Sequence edits to a minibinder against the Big-1 domain of intimin

The target is the Big-1 domain of intimin from Escherichia coli O157:H7.

Target sequence: ITEIKADKTTAVANGKDAIKYTVKVMKNGQPVNNQSVTFSTNFGMFNGKSQTQATTGNDGRATITLTSSSAGKATVSATVSDGAEVKATEVTFF

Starting binder sequence: SEKMNILEQMLDIAQQLEAAGNSKEILKHKSLVIKYALDFSKGKISPKKMYKFIKKERKFLKKLN

Predicted complex (target, then binder):
């Protein structure tokens, strides 16, 4: 995993306002297609779960959305089976 | 509700500050907006004080344009 990005760093804690995270998976300078990526969060939920999976496409990217019904700060991380955990920038729900 | 209306205004301000870049001044304003919004969500700041803060931050955003 070469990066993980959030599309915004703030959202309203209404359970509907979502922050979209995109991970990019590269190996030997090439995007990795069909790679399962495990997303985890310490706050908020991915569609009701604190951990979920998404699969990369032809461009090596996979996406997930995070919401929260409670105000607080969240850090999303991603990992693949062989890789170290990569953490996104902290975001805030209020 | 009044609470949700205030938080939506704070979100709008935070998004404009995020789009304005990462100068030292902008980062200071981003941090204040987040702190006030969290404190308001926890019931630590009155709506009246929040409206005053929102007005001040919107004036700052006008100056950037």
């Amino acid at each position: 995993i070469t990066e993980i990005k959030a599309d915004k760093t703030t959202a309203v804690a209404n359970g509907k306002d979502a922050i979209k995270y995109t991970v990019k998976v590269m190996k030997n300078g090439q995007p990795v297609n069909n790679q399962s990526v495990t997303f985890s969060t310490n706050f908020g939920m991915f569609n009701g779960k604190s951990q979920t999976q998404a699969t990369t496409g032809n461009d090596g990217r996979a996406t997930i959305t995070l919401t929260s019904s409670s105000a607080g700060k969240a850090t999303v991380s991603a990992t693949v089976s062989d890789g170290a955990e990569v953490k996104a920038t902290e975001v805030t729900f209020f | 509700s009044e609470k949700m209306n205030i938080l939506e205004q704070m979100l709008d301000i935070a998004q404009q500050l995020e789009a304005a870049g990462n100068s030292k001044e902008i980062l200071k304003h981003k941090s204040l907006v987040i702190k006030y919004a969290l404190d308001f969500s926890k019931g630590k700041i009155s709506p009246k004080k929040m409206y005053k803060f929102i007005k001040k931050e919107r004036k700052f955003l006008k100056k950037l344009n």

All structures and binding effects described here are computed estimates that only experiments could confirm.

1. The first step combines E8A and L11A in helix 1, and the modelled interaction gets much stronger. The binder's Glu8 has no lasting contact with the target, and Ala8 only grazes target Val12. Binder Leu11 lies against target Thr10, Ala11, Val12 and Phe94, whereas the alanine replacing it keeps only Phe94. Since contacts are lost, the gain may come from removing bulk that keeps the helix from settling against the target, although the two edits are not separated here. This design becomes the parent.

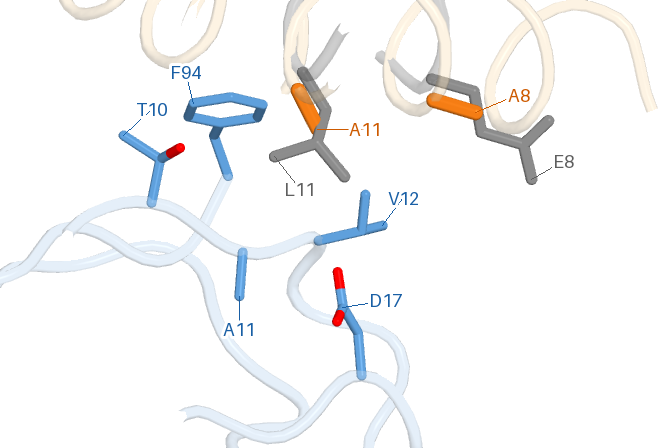
Edits L11A and E8A beside target Thr10, Ala11, Val12 and Phe94, with old side chains in gray, new ones in orange and target residues in blue. In every panel, a dashed line is a polar contact in that particular model; some don't hold up in repeat predictions, and the text doesn't count them.

2. A37G, in helix 2, is expected to help slightly. The methyl group of binder Ala37 rests on target Phe94, which glycine hardly reaches. Binder Ala11 also loses its packing against that ring, and binder Ile34 leaves target Thr10. These losses do not explain the small gain, and glycine usually makes a helix less stable. The edit is carried forward.

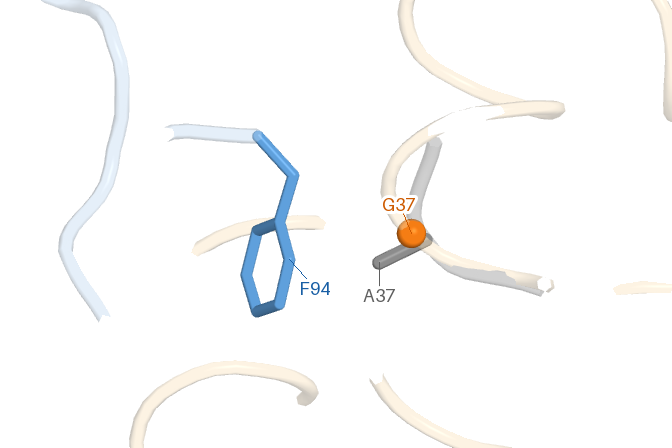
The A37G edit next to target Phe94.

3. With I34S in helix 2, the modelled interaction gets weaker. Serine still meets target Thr92, as isoleucine does, but binder Leu38 trades that threonine for target Lys73, and binder Leu7 loses target Val12. A small polar side chain probably supports the surrounding packing less well than a branched hydrocarbon. The parent is retained.

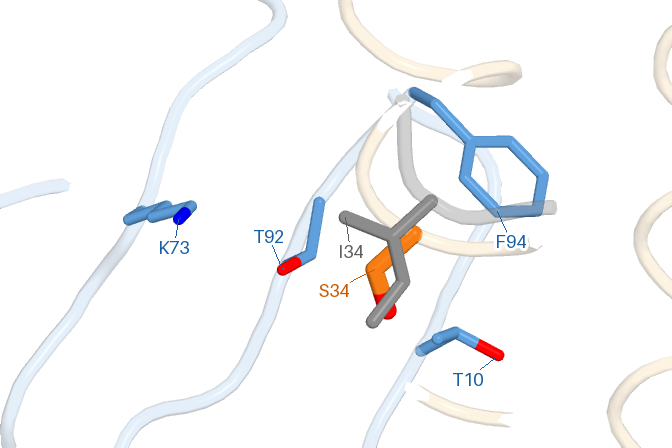
The I34S edit among target Thr10, Lys73, Thr92 and Phe94.

4. L7M in helix 1 and S41M in helix 2 are together expected to hurt greatly. In the parent, binder Leu7 sits against target Val12 and Phe94, while binder Ser41 just brushes target Ala71 and Phe94. The variant cannot be placed reliably on the target, so its contacts are unknown. Two long, flexible side chains may crowd the aromatic ring, but either could be responsible alone. Neither is kept.

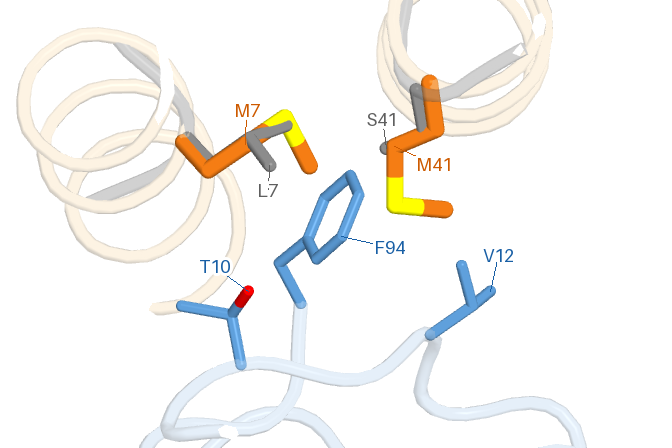
L7M and S41M with target Thr10, Val12 and Phe94, the parent superposed on the variant.

5. S31A leaves the modelled interaction essentially unchanged. This helix 2 position makes no persistent contact with the target as either serine or alanine, so removing the hydroxyl group appears to matter little to the interface. The parent keeps Ser31.

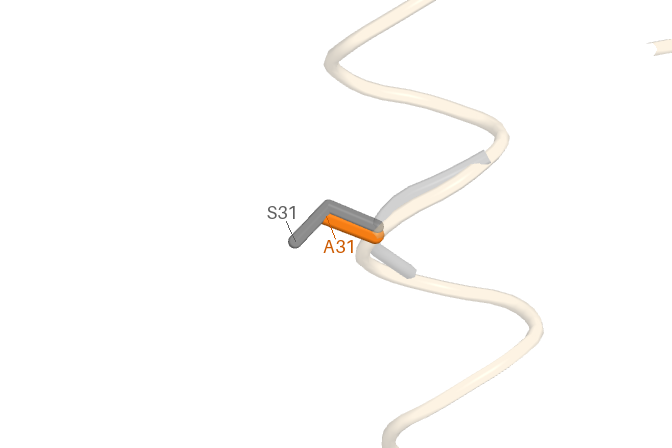
The S31A edit, with no target residue near enough to show.

6. Three helix 2 edits, K30L, I34V and S41A, arrive together, and the modelled interaction gets stronger. Binder position 30 has no steady partner before or after, and binder Val34 keeps the contact that isoleucine makes with target Thr92. Binder Ala41 settles against target Phe94, which serine only skims, and a methyl group plausibly suits the ring better. In helix 1, binder Gln15 gains packing against target Lys8 and a hydrogen bond to the backbone of target Thr10, while binder Leu7 loses target Val12. No single edit can be credited, and all three pass into the new parent.

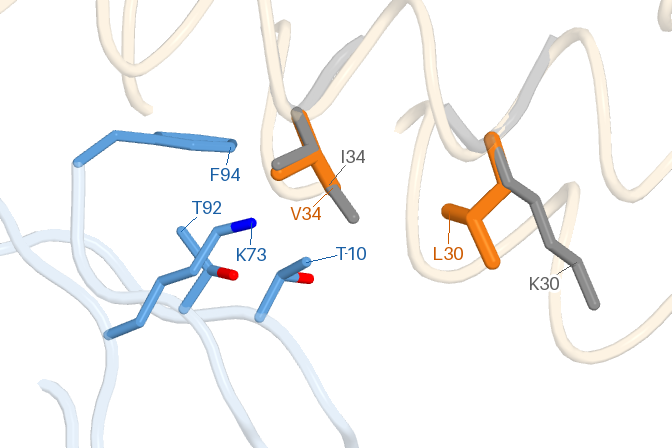
I34V and K30L with target Thr10, Lys73, Thr92 and Phe94.

7. Pairing E18H in helix 1 with L38N in helix 2 makes the modelled interaction far weaker. The parent's Glu18 lies against target Thr9 and hydrogen-bonds to its backbone and side chain, and the parent's Leu38 covers target Ala71, Gly72, Lys73 and Thr92. No dependable binding arrangement emerges for the variant. Histidine may fail to reproduce the carboxylate's bonds, and asparagine offers less nonpolar surface than leucine, but their shares of the loss are unresolved. Both are dropped.

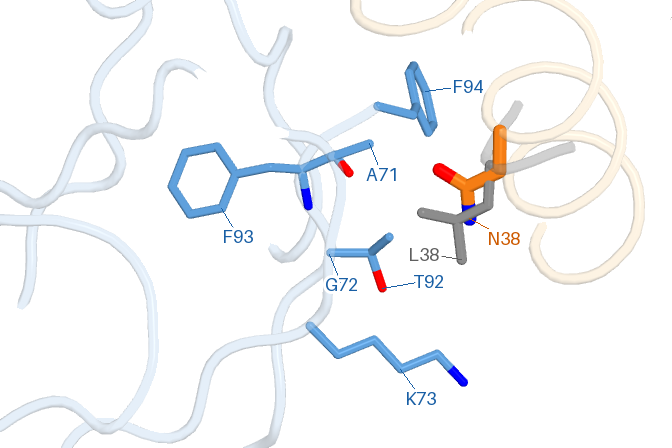
L38N beside target Ala71, Gly72, Lys73 and Thr92 to Phe94.

8. Restoring alanine in helix 2 with G37A is expected to make little difference. Binder Ala37 again rests on target Phe94, which glycine scarcely touches, but binder Ala41 loses its packing there. Binder Gln15 also comes away from target Lys8, and binder Leu38 from target Gly72. The gain and losses may cancel, suggesting that the slight advantage of glycine in step 2 depends on its surroundings. Gly37 stays in the parent.

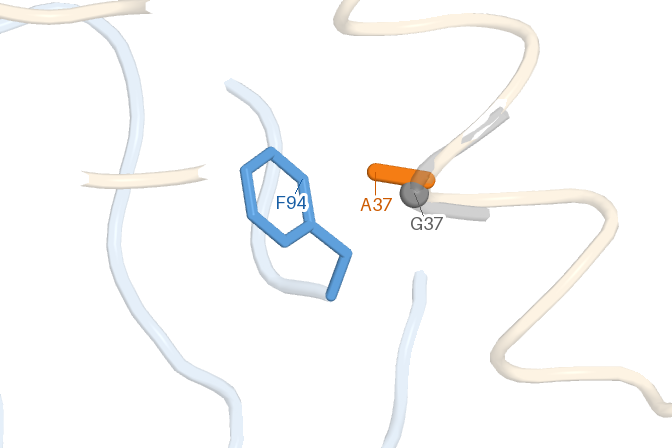
The G37A edit next to target Phe94.

9. When G37A is joined by K3R and Q16R in helix 1, the modelled interaction gets weaker. Binder positions 3 and 16 have no stable contact with the target before or after. Binder Ala37 once more takes over target Phe94 from binder Ala41, and binder Leu38 loses target Ala71 and Gly72. Because G37A alone is neutral, the arginines or their combination with it probably account for the decline, by a route the contacts do not reveal. The parent stands.

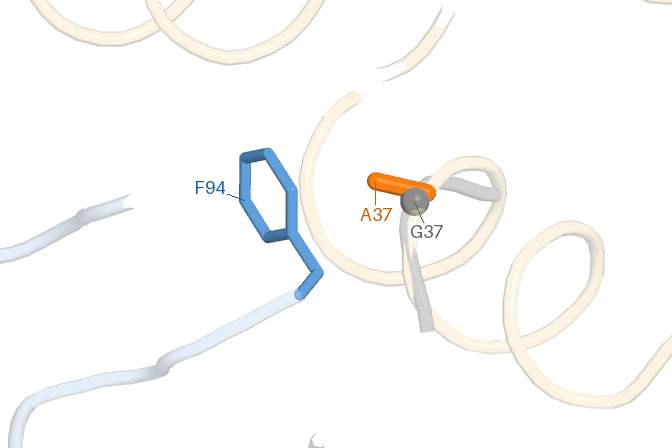
The G37A edit of this step, shown with target Phe94.

10. Q15Y, in helix 1, is expected to hurt. Like glutamine, tyrosine lies against target Lys8, but the hydrogen bond to the backbone of target Thr10 disappears. The flexible glutamine can present its amide to the main chain in a way that a rigid phenol apparently cannot, which suggests that packing alone is insufficient here. The parent keeps Gln15.

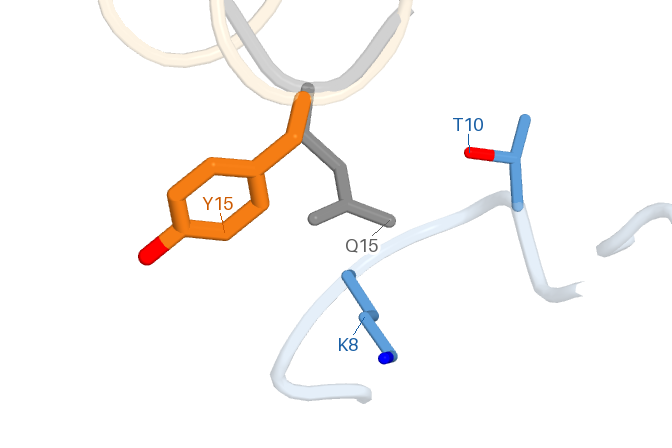
The Q15Y edit with target Lys8 and Thr10.

11. The modelled interaction gets much weaker with A14M and E18I in helix 1 and F53Y in helix 3. In the parent, Ala14 fits against target Thr10, Glu18 bonds to target Thr9, and Phe53 has no regular contact with the target. The variant's placement is too uncertain to interpret. Methionine may be too large for the alanine's site, and an isoleucine side chain cannot form hydrogen bonds, though neither explanation is tested separately. All three edits are discarded.

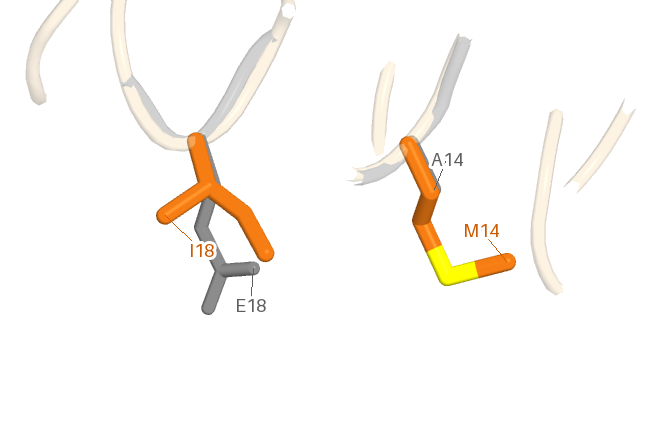
E18I and A14M with the parent overlaid on the variant and no target residue close enough to draw.

12. A11L, Q15E and G37N are jointly expected to hurt severely. The parent's Ala11 lightly touches target Thr10, Val12 and Phe94, and its Gly37 grazes the same ring. Its Gln15 meets target Lys8 and bonds to the backbone of target Thr10. The variant has no well-defined position on the target. Leucine and asparagine add bulk where space may be limited, and glutamate lacks the amide's hydrogen-bond donor, so any of the three could contribute. None is adopted.

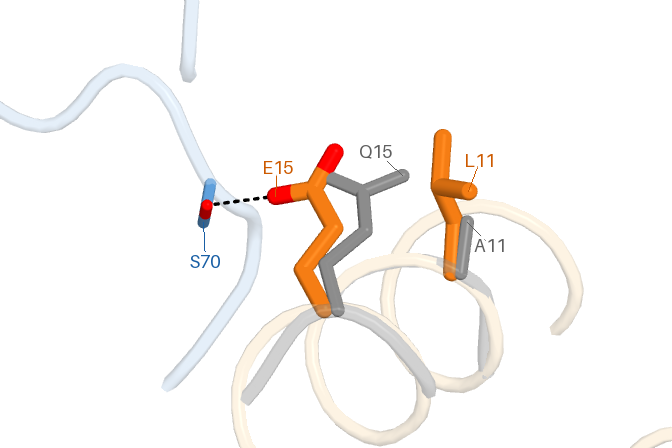
Q15E and A11L with target Ser70, the parent superposed on the variant.

13. Combining A11L with G37A makes the modelled interaction far weaker. The light contacts that binder Ala11 and Gly37 make around target Phe94 give way to a complex too uncertain to describe. Since G37A alone changes little in step 8, the leucine is the likelier cause, perhaps by overfilling the space beside the ring. The parent is unchanged.

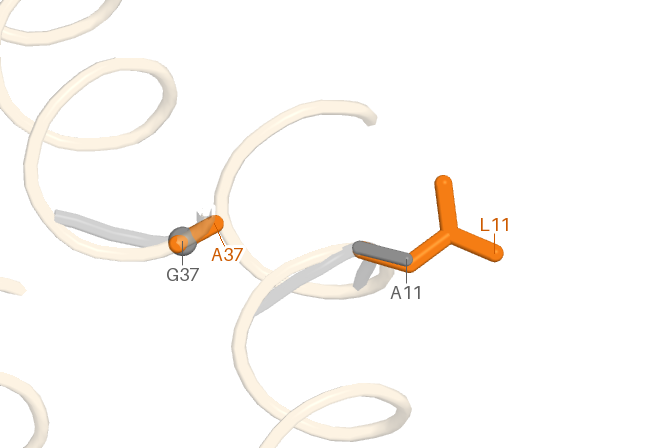
A11L and G37A with the parent overlaid on the variant and no target residue within drawing range.

14. On its own, L7Y in helix 1 is expected to hurt greatly. Binder Leu7 leans on target Phe94, whereas the tyrosine variant yields no trustworthy binding geometry. Aromatic rings often pair favorably, but this site seems to suit the compact aliphatic shape of leucine better than a longer ring with a polar tip. Leu7 remains in the parent.

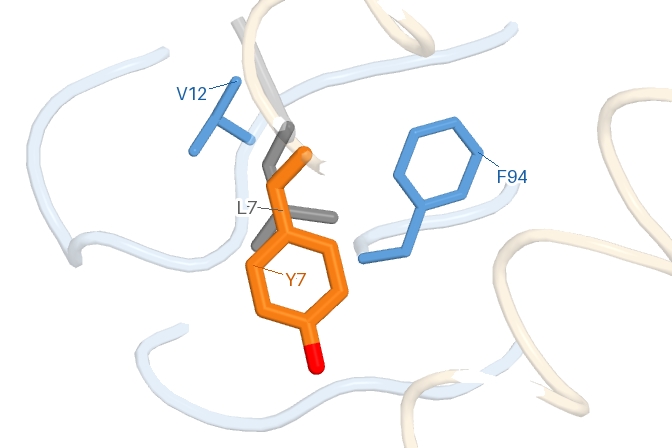
The L7Y edit beside target Val12 and Phe94.

15. After A8I in helix 1, the modelled interaction gets weaker. Isoleucine, like alanine, only brushes target Val12, which binder Met4 now rests against. Further along the helix, binder Gln15 loses both target Lys8 and its bond to the backbone of target Thr10, and in helix 2 binder Leu38 loses target Gly72. The added bulk may tilt the binder, exchanging useful contacts for a less valuable one. The edit is not kept.

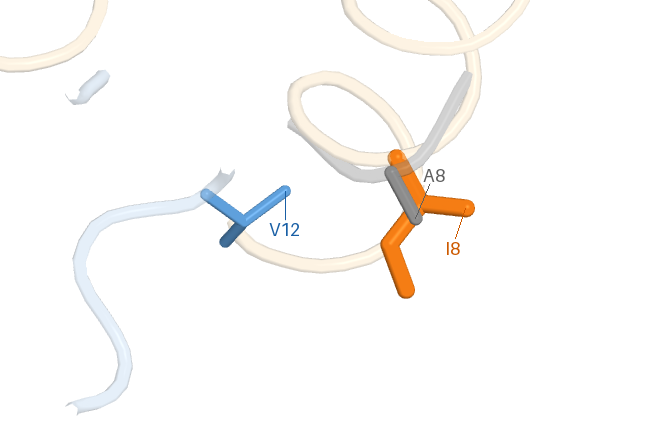
The A8I edit next to target Val12.

16. A11L alone is expected to hurt severely. Binder Ala11 just reaches target Thr10, Val12 and Phe94, and with leucine the binder can no longer be positioned with confidence. This edit is therefore sufficient for a loss like those in steps 12 and 13, and it supports a role for L11A in step 1. Leucine does pack here in the starting design, so the inferred crowding probably depends on how the rest of the binder sits. The parent keeps Ala11.

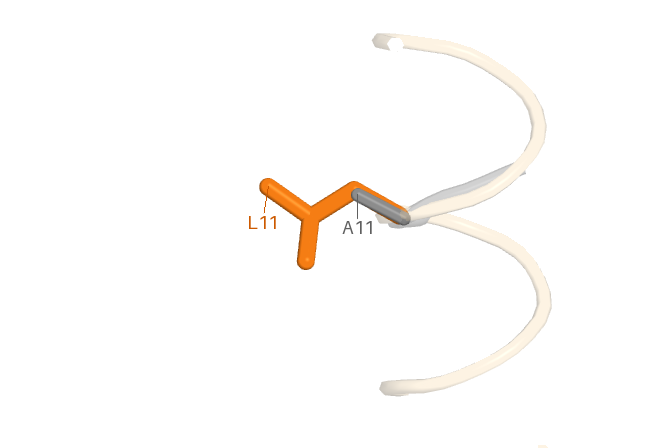
A11L with the parent superposed on the variant and no target residue near enough to show.

17. With A11M, Q15L and E18D, all in helix 1, the modelled interaction gets much weaker. No reliable contacts can be assigned to the variant. Methionine enlarges the small binder residue facing target Thr10, Val12 and Phe94, and leucine removes the amide that bonds to the backbone of target Thr10. Aspartate keeps the charge of glutamate but may fall short of target Thr9. Each is a plausible cause, and all three are set aside.

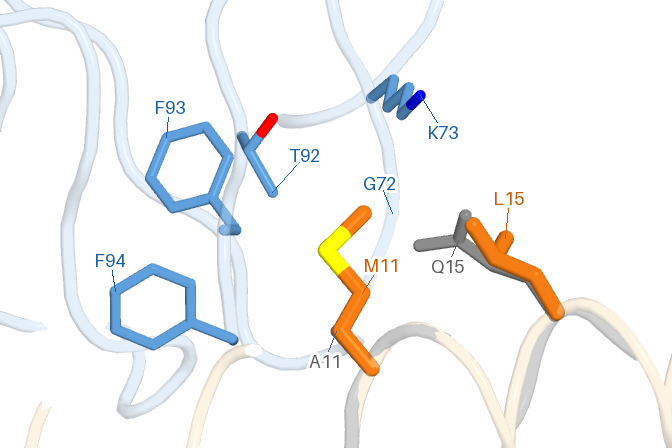
A11M and Q15L with target Gly72, Lys73 and Thr92 to Phe94, the parent overlaid on the variant.

18. The helix 1 edits M4L, L7S and E18L are expected to hurt greatly. The parent's Met4 lies against target Asn14, its Leu7 against target Phe94, and its Glu18 bonds to target Thr9, while the variant finds no convincing placement. Serine gives up nonpolar surface beside the ring, and leucine at binder position 18 cannot replace the carboxylate's hydrogen bonds. Either might explain the loss, and the effect of M4L is unknown. The parent is retained.

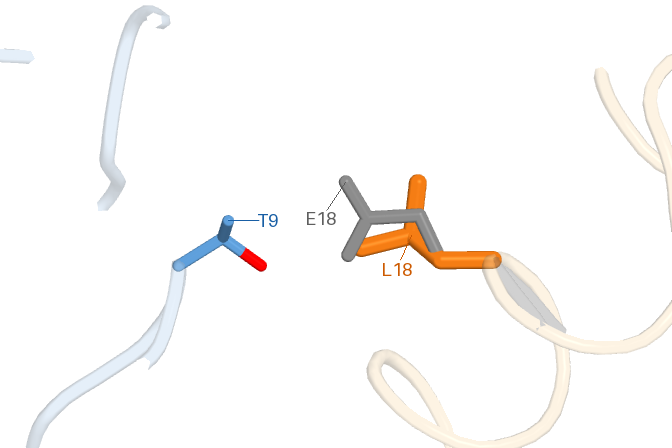
E18L with target Thr9, the parent superposed on the variant.

The best design overall is the parent established in step 6, which carries E8A, L11A, K30L, I34V, A37G and S41A. Its modelled interaction is much stronger than that of the starting design, and its interface is predicted with moderate confidence.

Final binder sequence: SEKMNILAQMADIAQQLEAAGNSKEILKHLSLVVKYGLDFAKGKISPKKMYKFIKKERKFLKKLN

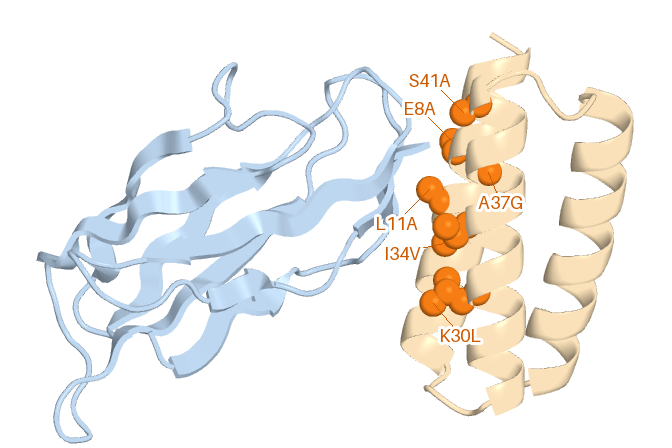
The whole final complex, with the target in pale blue, the binder in pale orange and the side chains that differ from the start as orange spheres.

The predictions favor a binder that surrounds target Phe94 with nonpolar side chains without crowding it. Binder Leu7, Met10 and Ala41 provide this packing, while binder position 11 does best as alanine and position 37 accepts glycine or alanine. On helix 2, binder Val34 and Leu38 cover target Thr92, with the leucine extending over target Ala71 to Lys73. A branched hydrocarbon is preferred to serine at binder position 34.

At target Lys8 to Thr10, the predictions favor polar side chains that can reach the backbone. Binder Gln15 bonds to target Thr10 and binder Glu18 to target Thr9, with binder Ala14 packed close by. The support for binder Gln15 comes from a single edit, whereas binder Ala14, Glu18, Leu38 and Ala41 are examined only in combinations, as is Met4, which meets target Asn14. Binder Met10 is never varied.

The clearest changes to avoid in the binder are leucine at position 11 and tyrosine at position 7, followed by isoleucine at 8, tyrosine at 15 and serine at 34. Every combination that replaces binder Glu18 is also expected to hurt greatly. Overall, the predictions favor small residues where the helices approach the target's strands, aliphatic packing around them, and preserved hydrogen bonds to the target's backbone.